Design review of a minibinder against a Pseudomonadaceae DNA-binding protein

The target was a DNA-binding protein from Pseudomonadaceae, possibly a single domain of it. Its site was a largely nonpolar helical surface bordered by loops and a few charged side chains.

Target sequence: MNADHLADTLAVLRKLAQGIDPRHNSPLAVDDPCQTPEVIRALFHAIHALEMPAPKPRALPQQAGKPWQAEEEAVLLQRFEAGETVAAIAREHGRTTGGIRSRLKYLGKL

Starting binder, 65 residues: DMSLEEVAKEFEETFKKYFPDFYKKYEKYKKGGEEEKLKEQPAISSYPAGAFFLLAFKAVEEKAQ

A model of the two together, with the target as the first chain:
């Protein structure tokens, strides 16, 4: 998810959970469905879930956070330019998709 | 702590229960394969509660993938 899109979404949801209409920054009507306890709980659960890092396997990939060696970088670039997806490359290298994207950005490919 | 799948399911059930007219509109978009058009749909001013629930549901669903 795009970081700017997520931040906008969270701002809207927090206002609703606080009883605020995000359109006008005014209090929600007392009979608004967002004022019911069940809806408020669902809003808080969604806010909490969206604030957490992206879901990951229980165990981190074997090479997560490890320094990049020149040999591995060369293989990364070769796979990327051959059209492999970031997800496939992450699995093959034992790294997170975030780690692969971050390295590709550093190398000027993203 | 609830998983993202559990949150999404709770949100959909709550959406259907408290915003049934808006949920029917969303369900038609989902079945018609037009979810991308739904993302472009209403200005925030059109139906704030239902639209914001859909926004939250989509964000949670996207994060779970």
């Amino acid at each position: 998810m795009n970081a700017d899109h997520l931040a906008d979404t969270l701002a809207v949801l927090r206002k609703l959970a606080q009883g605020i209409d995000p359109r006008h920054n005014s209090p929600l009507a007392v009979d608004d469905p967002c004022q019911t306890p069940e809806v408020i709980r669902a809003l808080f659960h969604a806010i909490h879930a969206l604030e957490m890092p992206a879901p990951k396997p229980r165990a981190l990939p074997q090479q997560a956070g490890k320094p990049w060696q020149a040999e591995e970088e060369a293989v990364l670039l070769q796979r990327f330019e051959a059209g492999e997806t970031v997800a496939a490359i992450a699995r093959e290298h034992g790294r997170t998709t975030g780690g692969i994207r971050s390295r590709l950005k550093y190398l000027g490919k993203l | 702590d609830m998983s993202l799948e559990e949150v999404a399911k709770e949100f959909e059930e709550t959406f259907k229960k408290y915003f049934p007219d808006f949920y029917k509109k969303y369900e038609k978009y989902k079945k018609g394969g037009e979810e991308e058009k739904l993302k472009e749909q209403p200005a925030i001013s059109s139906y704030p509660a239902g639209a914001f629930f859909l926004l939250a549901f989509k964000a949670v669903e996207e994060k779970a993938q």

All structures and binding changes here were computed, and none was measured. Each mutant was made from the best design so far, called the parent.

1. S45K/F52Y/L55F changed Ser45, which grazed target Arg23; Phe52, which lay against target Val12, Leu16, Pro22 and Arg23; and Leu55, which met target Thr9. Predicted affinity was similar to that of the parent, which was kept. Tyr52 held only Val12 and Pro22, Phe55 brushed Thr9, and Lys45 had no lasting contact, suggesting some tolerance along this edge.

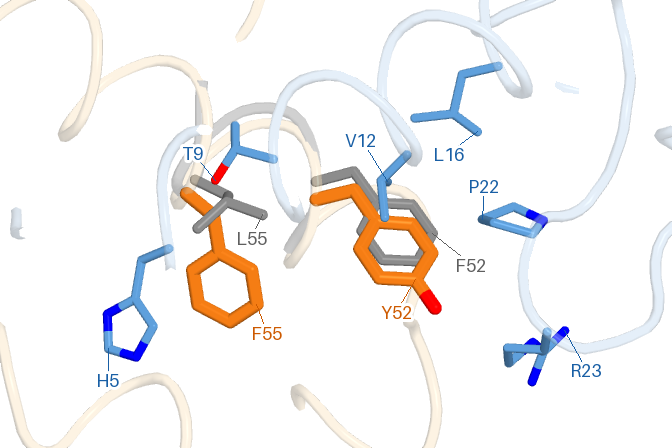
F52Y and L55F near target Thr9, Val12, Leu16 and Pro22, with old side chains gray, new ones orange and target residues blue. In every panel, a dashed line is a polar contact in that particular model; the discussion ignores those that don't recur across predictions.

2. T14K/A56E/K63R replaced Thr14, on target Val39 and Ala42; Ala56, on target Leu13; and Lys63, hydrogen-bonded to the target backbone at Ala49, Leu50 and Met52. With these substitutions, predicted binding went down sharply. No reliable pose emerged, perhaps because two new charges faced nonpolar surface.

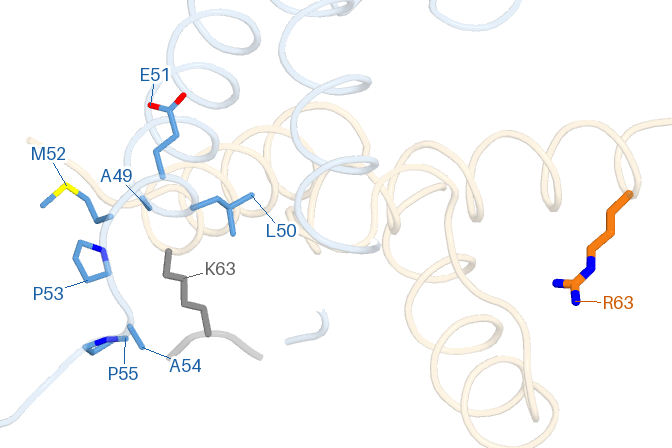
K63R laid onto the parent's pose, beside target Ala49, Leu50 and Met52.

3. M2Q/F53V/A59N altered Met2, against target His45; Phe53, against target Val39 and Leu43; and Ala59, against target Met1 and Leu50. Introducing them gave much looser modelled binding. The binder could not be placed with confidence. A smaller side chain at 53 and two polar replacements may have eroded hydrophobic packing.

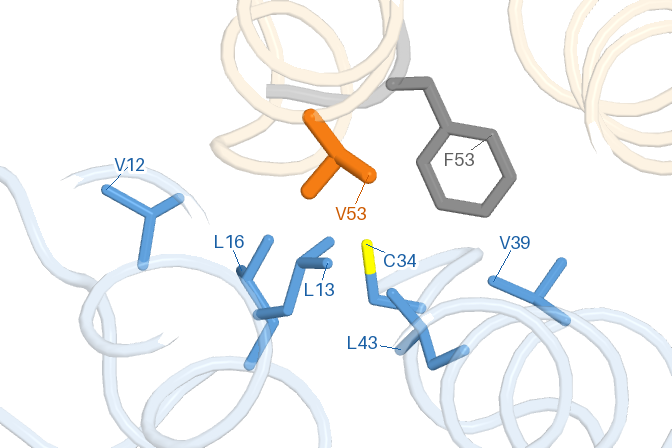
F53V among target Leu13, Val39 and Leu43.

4. F52W/A59I enlarged Phe52, which spanned target Val12, Leu16, Pro22 and Arg23, and Ala59, beside target Met1 and Leu50. Computationally, this mutant bound comparably to the parent and was not adopted. Trp52 kept only Val12, while Ile59 added target Leu6 and Thr9, so gains and losses may have cancelled.

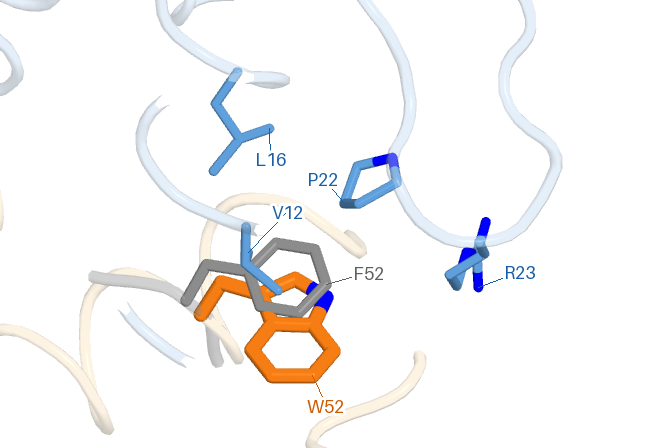
F52W near target Val12, Leu16, Pro22 and Arg23, with the parent laid onto the new pose.

5. T14G/I44N/F53M changed Thr14, on target Val39 and Ala42; Ile44, on target Arg23; and Phe53, on target Val39 and Leu43. Against the parent, its predicted binding was judged worse. The pose was uncertain, but glycine could have destabilized the binder's first helix, and methionine may have replaced the ring poorly.

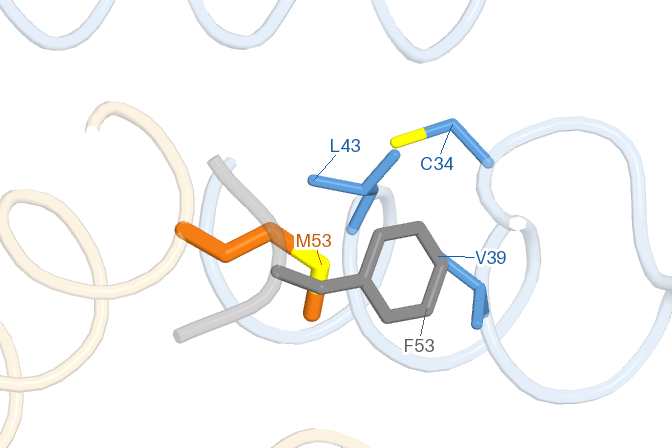
F53M beside target Cys34, Val39 and Leu43.

6. E10S/F19I/F53D replaced Glu10, which touched target Ala42 and hydrogen-bonded to target His45; Phe19, on target Pro33; and Phe53, on target Val39 and Leu43. Predicted affinity was far lower than the parent's. No dependable pose resulted. Burying aspartate against nonpolar residues was a plausible cause, though it was not tested alone.

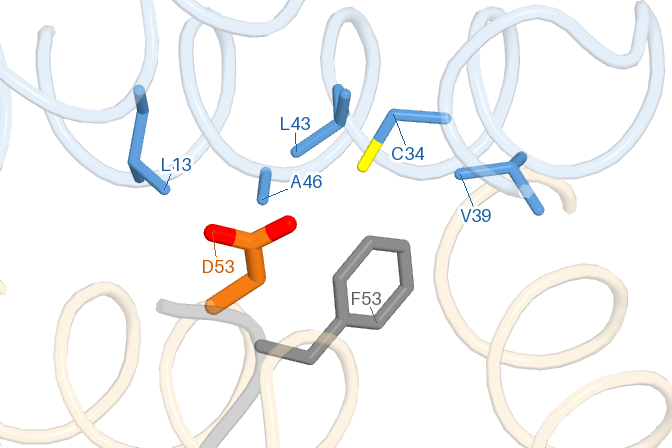
F53D laid onto the parent's pose, near target Leu13, Val39 and Leu43.

7. I44Q/A59V altered Ile44, against target Arg23, and Ala59, against target Met1 and Leu50. With both applied, predicted binding stayed flat, and the parent remained. Gln44 had no stable partner, Val59 met target His5 and Thr9 instead, and binder Lys63 lost two of its backbone hydrogen bonds. Those original contacts appeared replaceable.

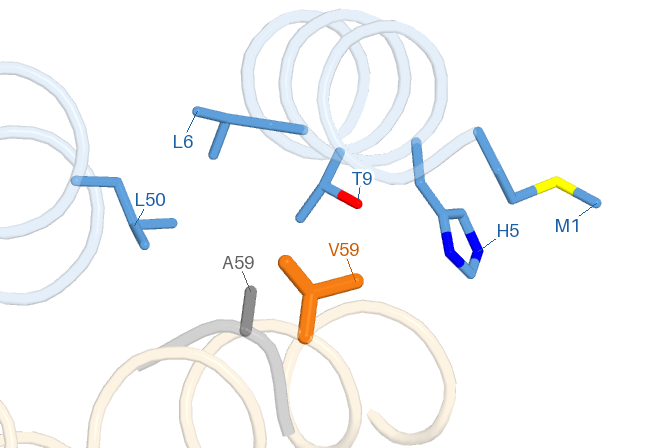
A59V among target Met1, His5, Thr9 and Leu50.

8. F11T/K17Y/K63V replaced Phe11, on target Ala42, Leu43 and Ala46; Lys17, salt-bridged to target Glu38; and Lys63, bonded to the target backbone around Leu50. These substitutions brought looser modelled binding. There was no trustworthy pose to inspect, but losing the ring or either lysine's polar interactions could have contributed.

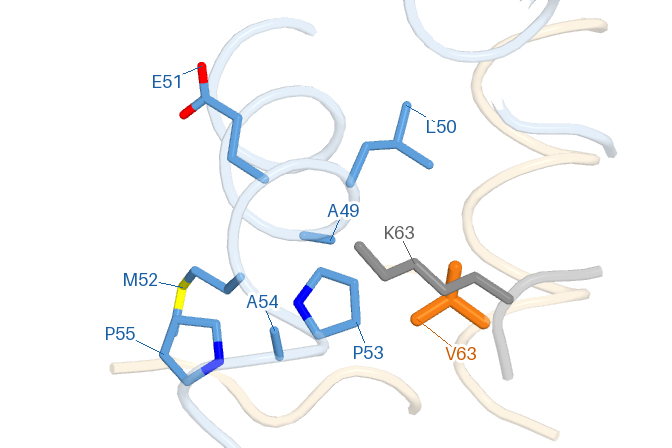
K63V beside target Ala49, Leu50 and Met52.

9. T14V/F53L/L55K changed Thr14, on target Val39 and Ala42; Phe53, on target Val39 and Leu43; and Leu55, on target Thr9. In the model, the mutant bound about as well as the parent, which was retained. Val14 kept Val39, Leu53 kept Leu43, and Lys55 still reached Thr9. Leucine apparently supplied enough suitably shaped bulk at 53.

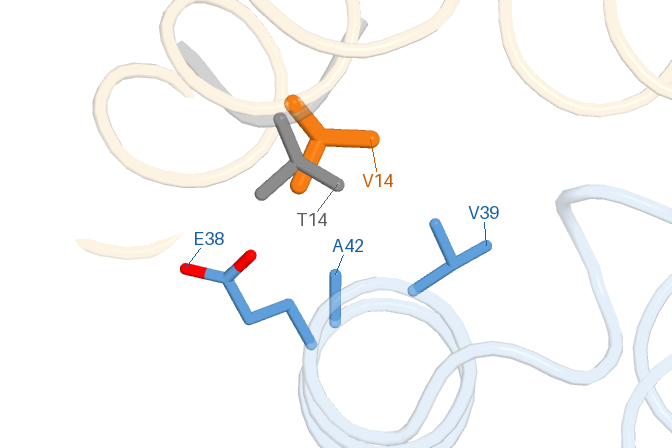
T14V beside target Glu38, Val39 and Ala42.

10. F11L/A56G trimmed Phe11, against target Ala42, Leu43 and Ala46, and Ala56, against target Leu13. Its predicted binding was judged better, and it became the parent. Leu11 retained both alanines, while Gly56 only skimmed target Thr9 and Leu13. Smaller side chains may have let the helices seat more comfortably, though neither substitution was isolated.

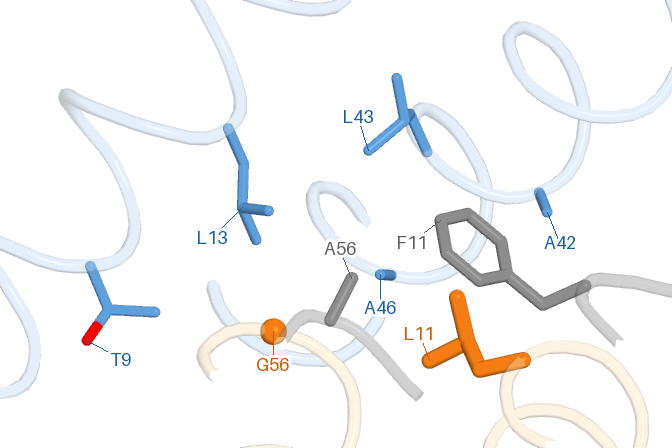
F11L and A56G with target Thr9, Leu13, Ala42, Leu43 and Ala46.

11. P42M/A51F changed Pro42 in the binder's third helix and Ala51 in its fourth, neither in steady contact with the target. Predicted affinity was higher than the parent's, and both were carried forward. Neither new residue engaged the target, so contacts did not explain the gain. Removing a helical proline or improving internal packing might have helped.

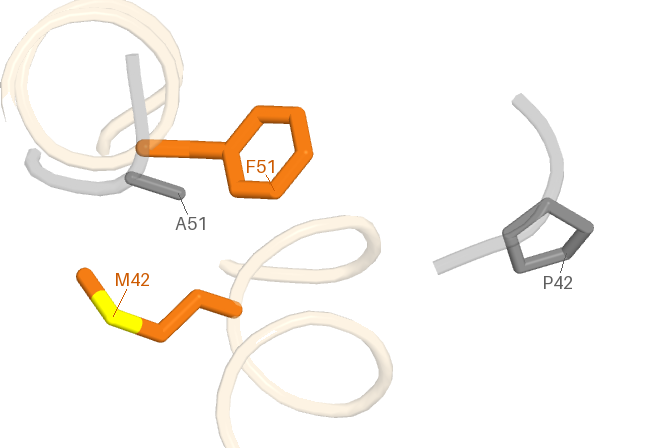
P42M and A51F, with the parent laid onto the new pose and no target residue near enough to draw.

12. L11V/A59L/V60K replaced Leu11, on target Ala42 and Ala46; Ala59, on target Met1 and Leu50; and Val60, on target Ala46 and Leu50. Once they were applied, predicted binding went down. Val11 grazed Ala46, Leu59 kept only Leu50, and Lys60 lost contact. The pose shifted, moving binder Phe52 from target Val12, Leu16 and Pro22 to Leu43. Lysine probably suited this nonpolar patch poorly, and valine may have been too short at 11.

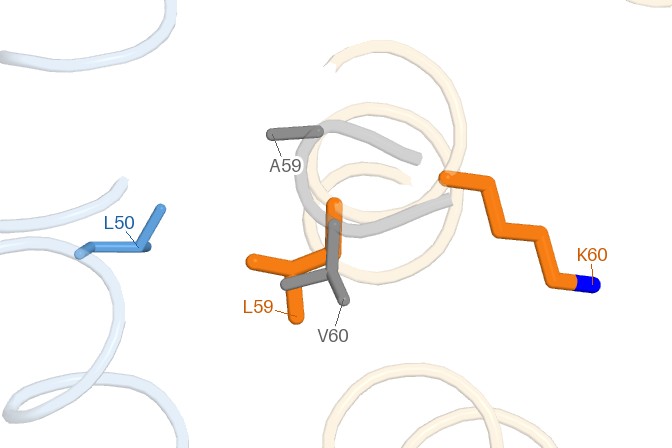
A59L and V60K near target Leu50, with the parent laid onto the new pose.

13. K30E/P48N/V60I altered Lys30, which had no steady target contact; Pro48, which brushed target Asp21 and Arg23; and Val60, on target Ala46 and Leu50. Introducing them loosened modelled binding. Yet Asn48 hydrogen-bonded to Asp21 and Arg23, Ile60 kept both partners, and Glu30 stayed unengaged. The contacts left this loss unexplained.

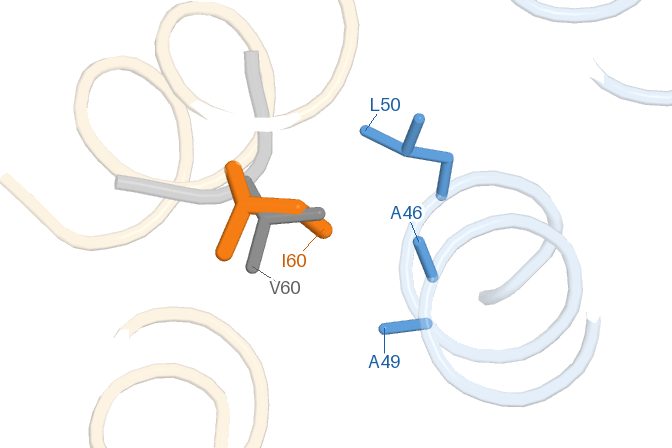
V60I beside target Ala46, Ala49 and Leu50.

14. Q41E/Y47N/A49I changed Gln41 and Tyr47, both without lasting target contacts, and binder Ala49, which lightly touched target Leu16, Asp32 and Cys34. Computationally, the mutant bound more favorably than the parent and replaced it. Ile49 settled against target Leu16 and Leu28, while Glu41 and Asn47 remained unengaged. Filling that hydrophobic patch was a likely reason, although the other substitutions could have contributed.

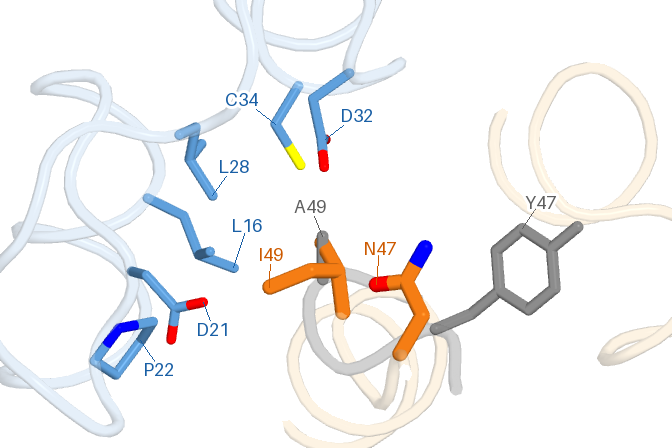
A49I and Y47N near target Leu16, Leu28, Asp32 and Cys34.

15. F15L/L54F/F57Y replaced Phe15 in the binder's first helix and Leu54 and Phe57 in its fourth, none steadily touching the target. Its predicted binding was rated better, making it the parent. The new residues formed no stable target contacts either, so any benefit was presumably indirect, perhaps through packing between binder helices.

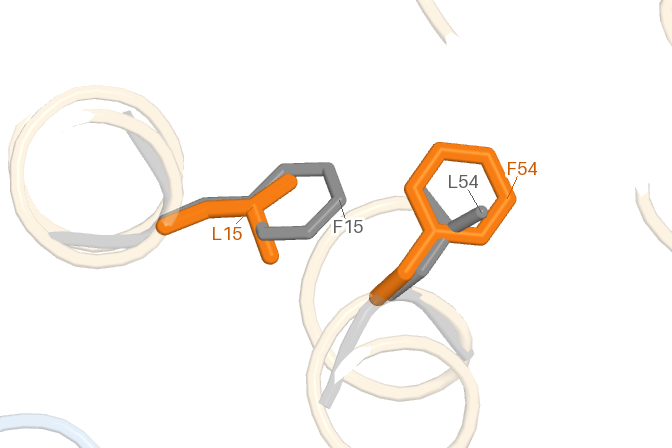
F15L and L54F, with no target residue close enough to show.

16. L11I/F52A/A59G altered Leu11, on target Ala42 and Ala46; Phe52, on target Val12, Pro22 and Arg23; and Ala59, on target Met1 and Leu50. Predicted affinity fell far below the parent's. Ile11 kept only Ala46, Ala52 and Gly59 made only glancing contacts, and binder Ile49 lost target Leu28. Thinner packing across the site was the likely cause.

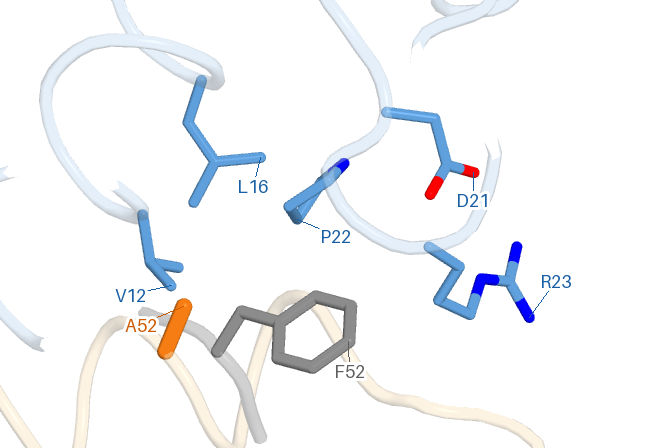
F52A among target Val12, Leu16, Pro22 and Arg23.

17. L11A/A59L shrank Leu11, against target Ala42 and Ala46, and enlarged Ala59, against target Met1 and Leu50. With this pair, predicted binding went down steeply. Ala11 no longer held the target, and Leu59 touched only Leu50. Since isoleucine and valine had been tolerated at 59, lost packing at 11 seemed the likelier cause, though leucine at 59 may also have fitted badly.

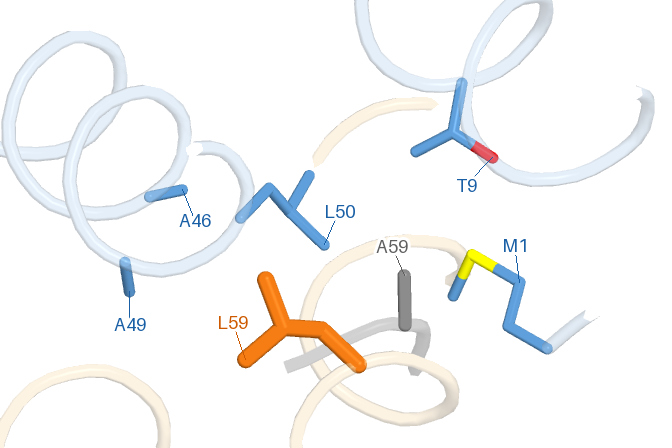
A59L near target Met1, Thr9 and Leu50.

The best design was mutant 15, which combined F11L/A56G, P42M/A51F, Q41E/Y47N/A49I and F15L/L54F/F57Y. Its predicted binding was far better than the starting binder's, and its interface was modelled with confidence.

Final sequence: DMSLEEVAKELEETLKKYFPDFYKKYEKYKKGGEEEKLKEEMAISSNPIGFFFFLGYKAVEEKAQ

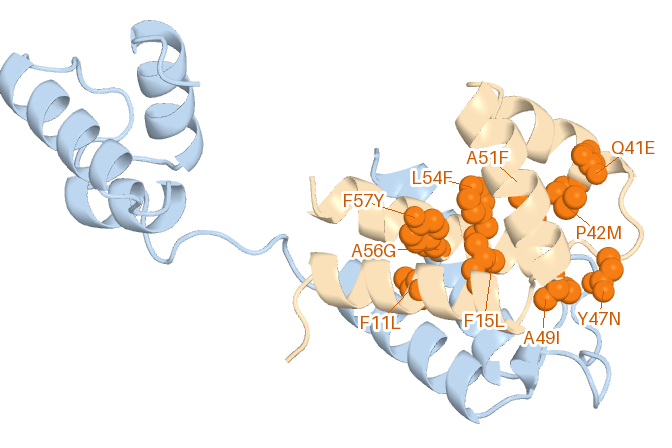
The final complex, with the target pale blue, the binder pale orange and side chains that differ from the start as orange spheres.

The predictions favored a hydrophobic face built from the binder's first and fourth helices. They preferred leucine at 11 over target Ala42 and Ala46, isoleucine at 49 by target Leu28, an aromatic ring at 52 on target Val12, and phenylalanine or leucine at 53 on target Leu43. Binder Ala59 and Val60 covered target Leu50, and position 56 stayed small. Polar contacts framed this face: binder Glu10 with target His45, binder Lys17 and Tyr18 with target Glu38, and binder Glu62 and Lys63 with the target backbone.

The predictions disfavored mutants with charges at 14, 53, 56 or 60, small or beta-branched residues at 11, alanine at 52, or leucine, glycine or asparagine at 59, although each came with other substitutions. Extra hydrogen bonds did not ensure better predicted binding, while some substitutions outside the contact surface improved it, possibly by supporting the hydrophobic face from behind.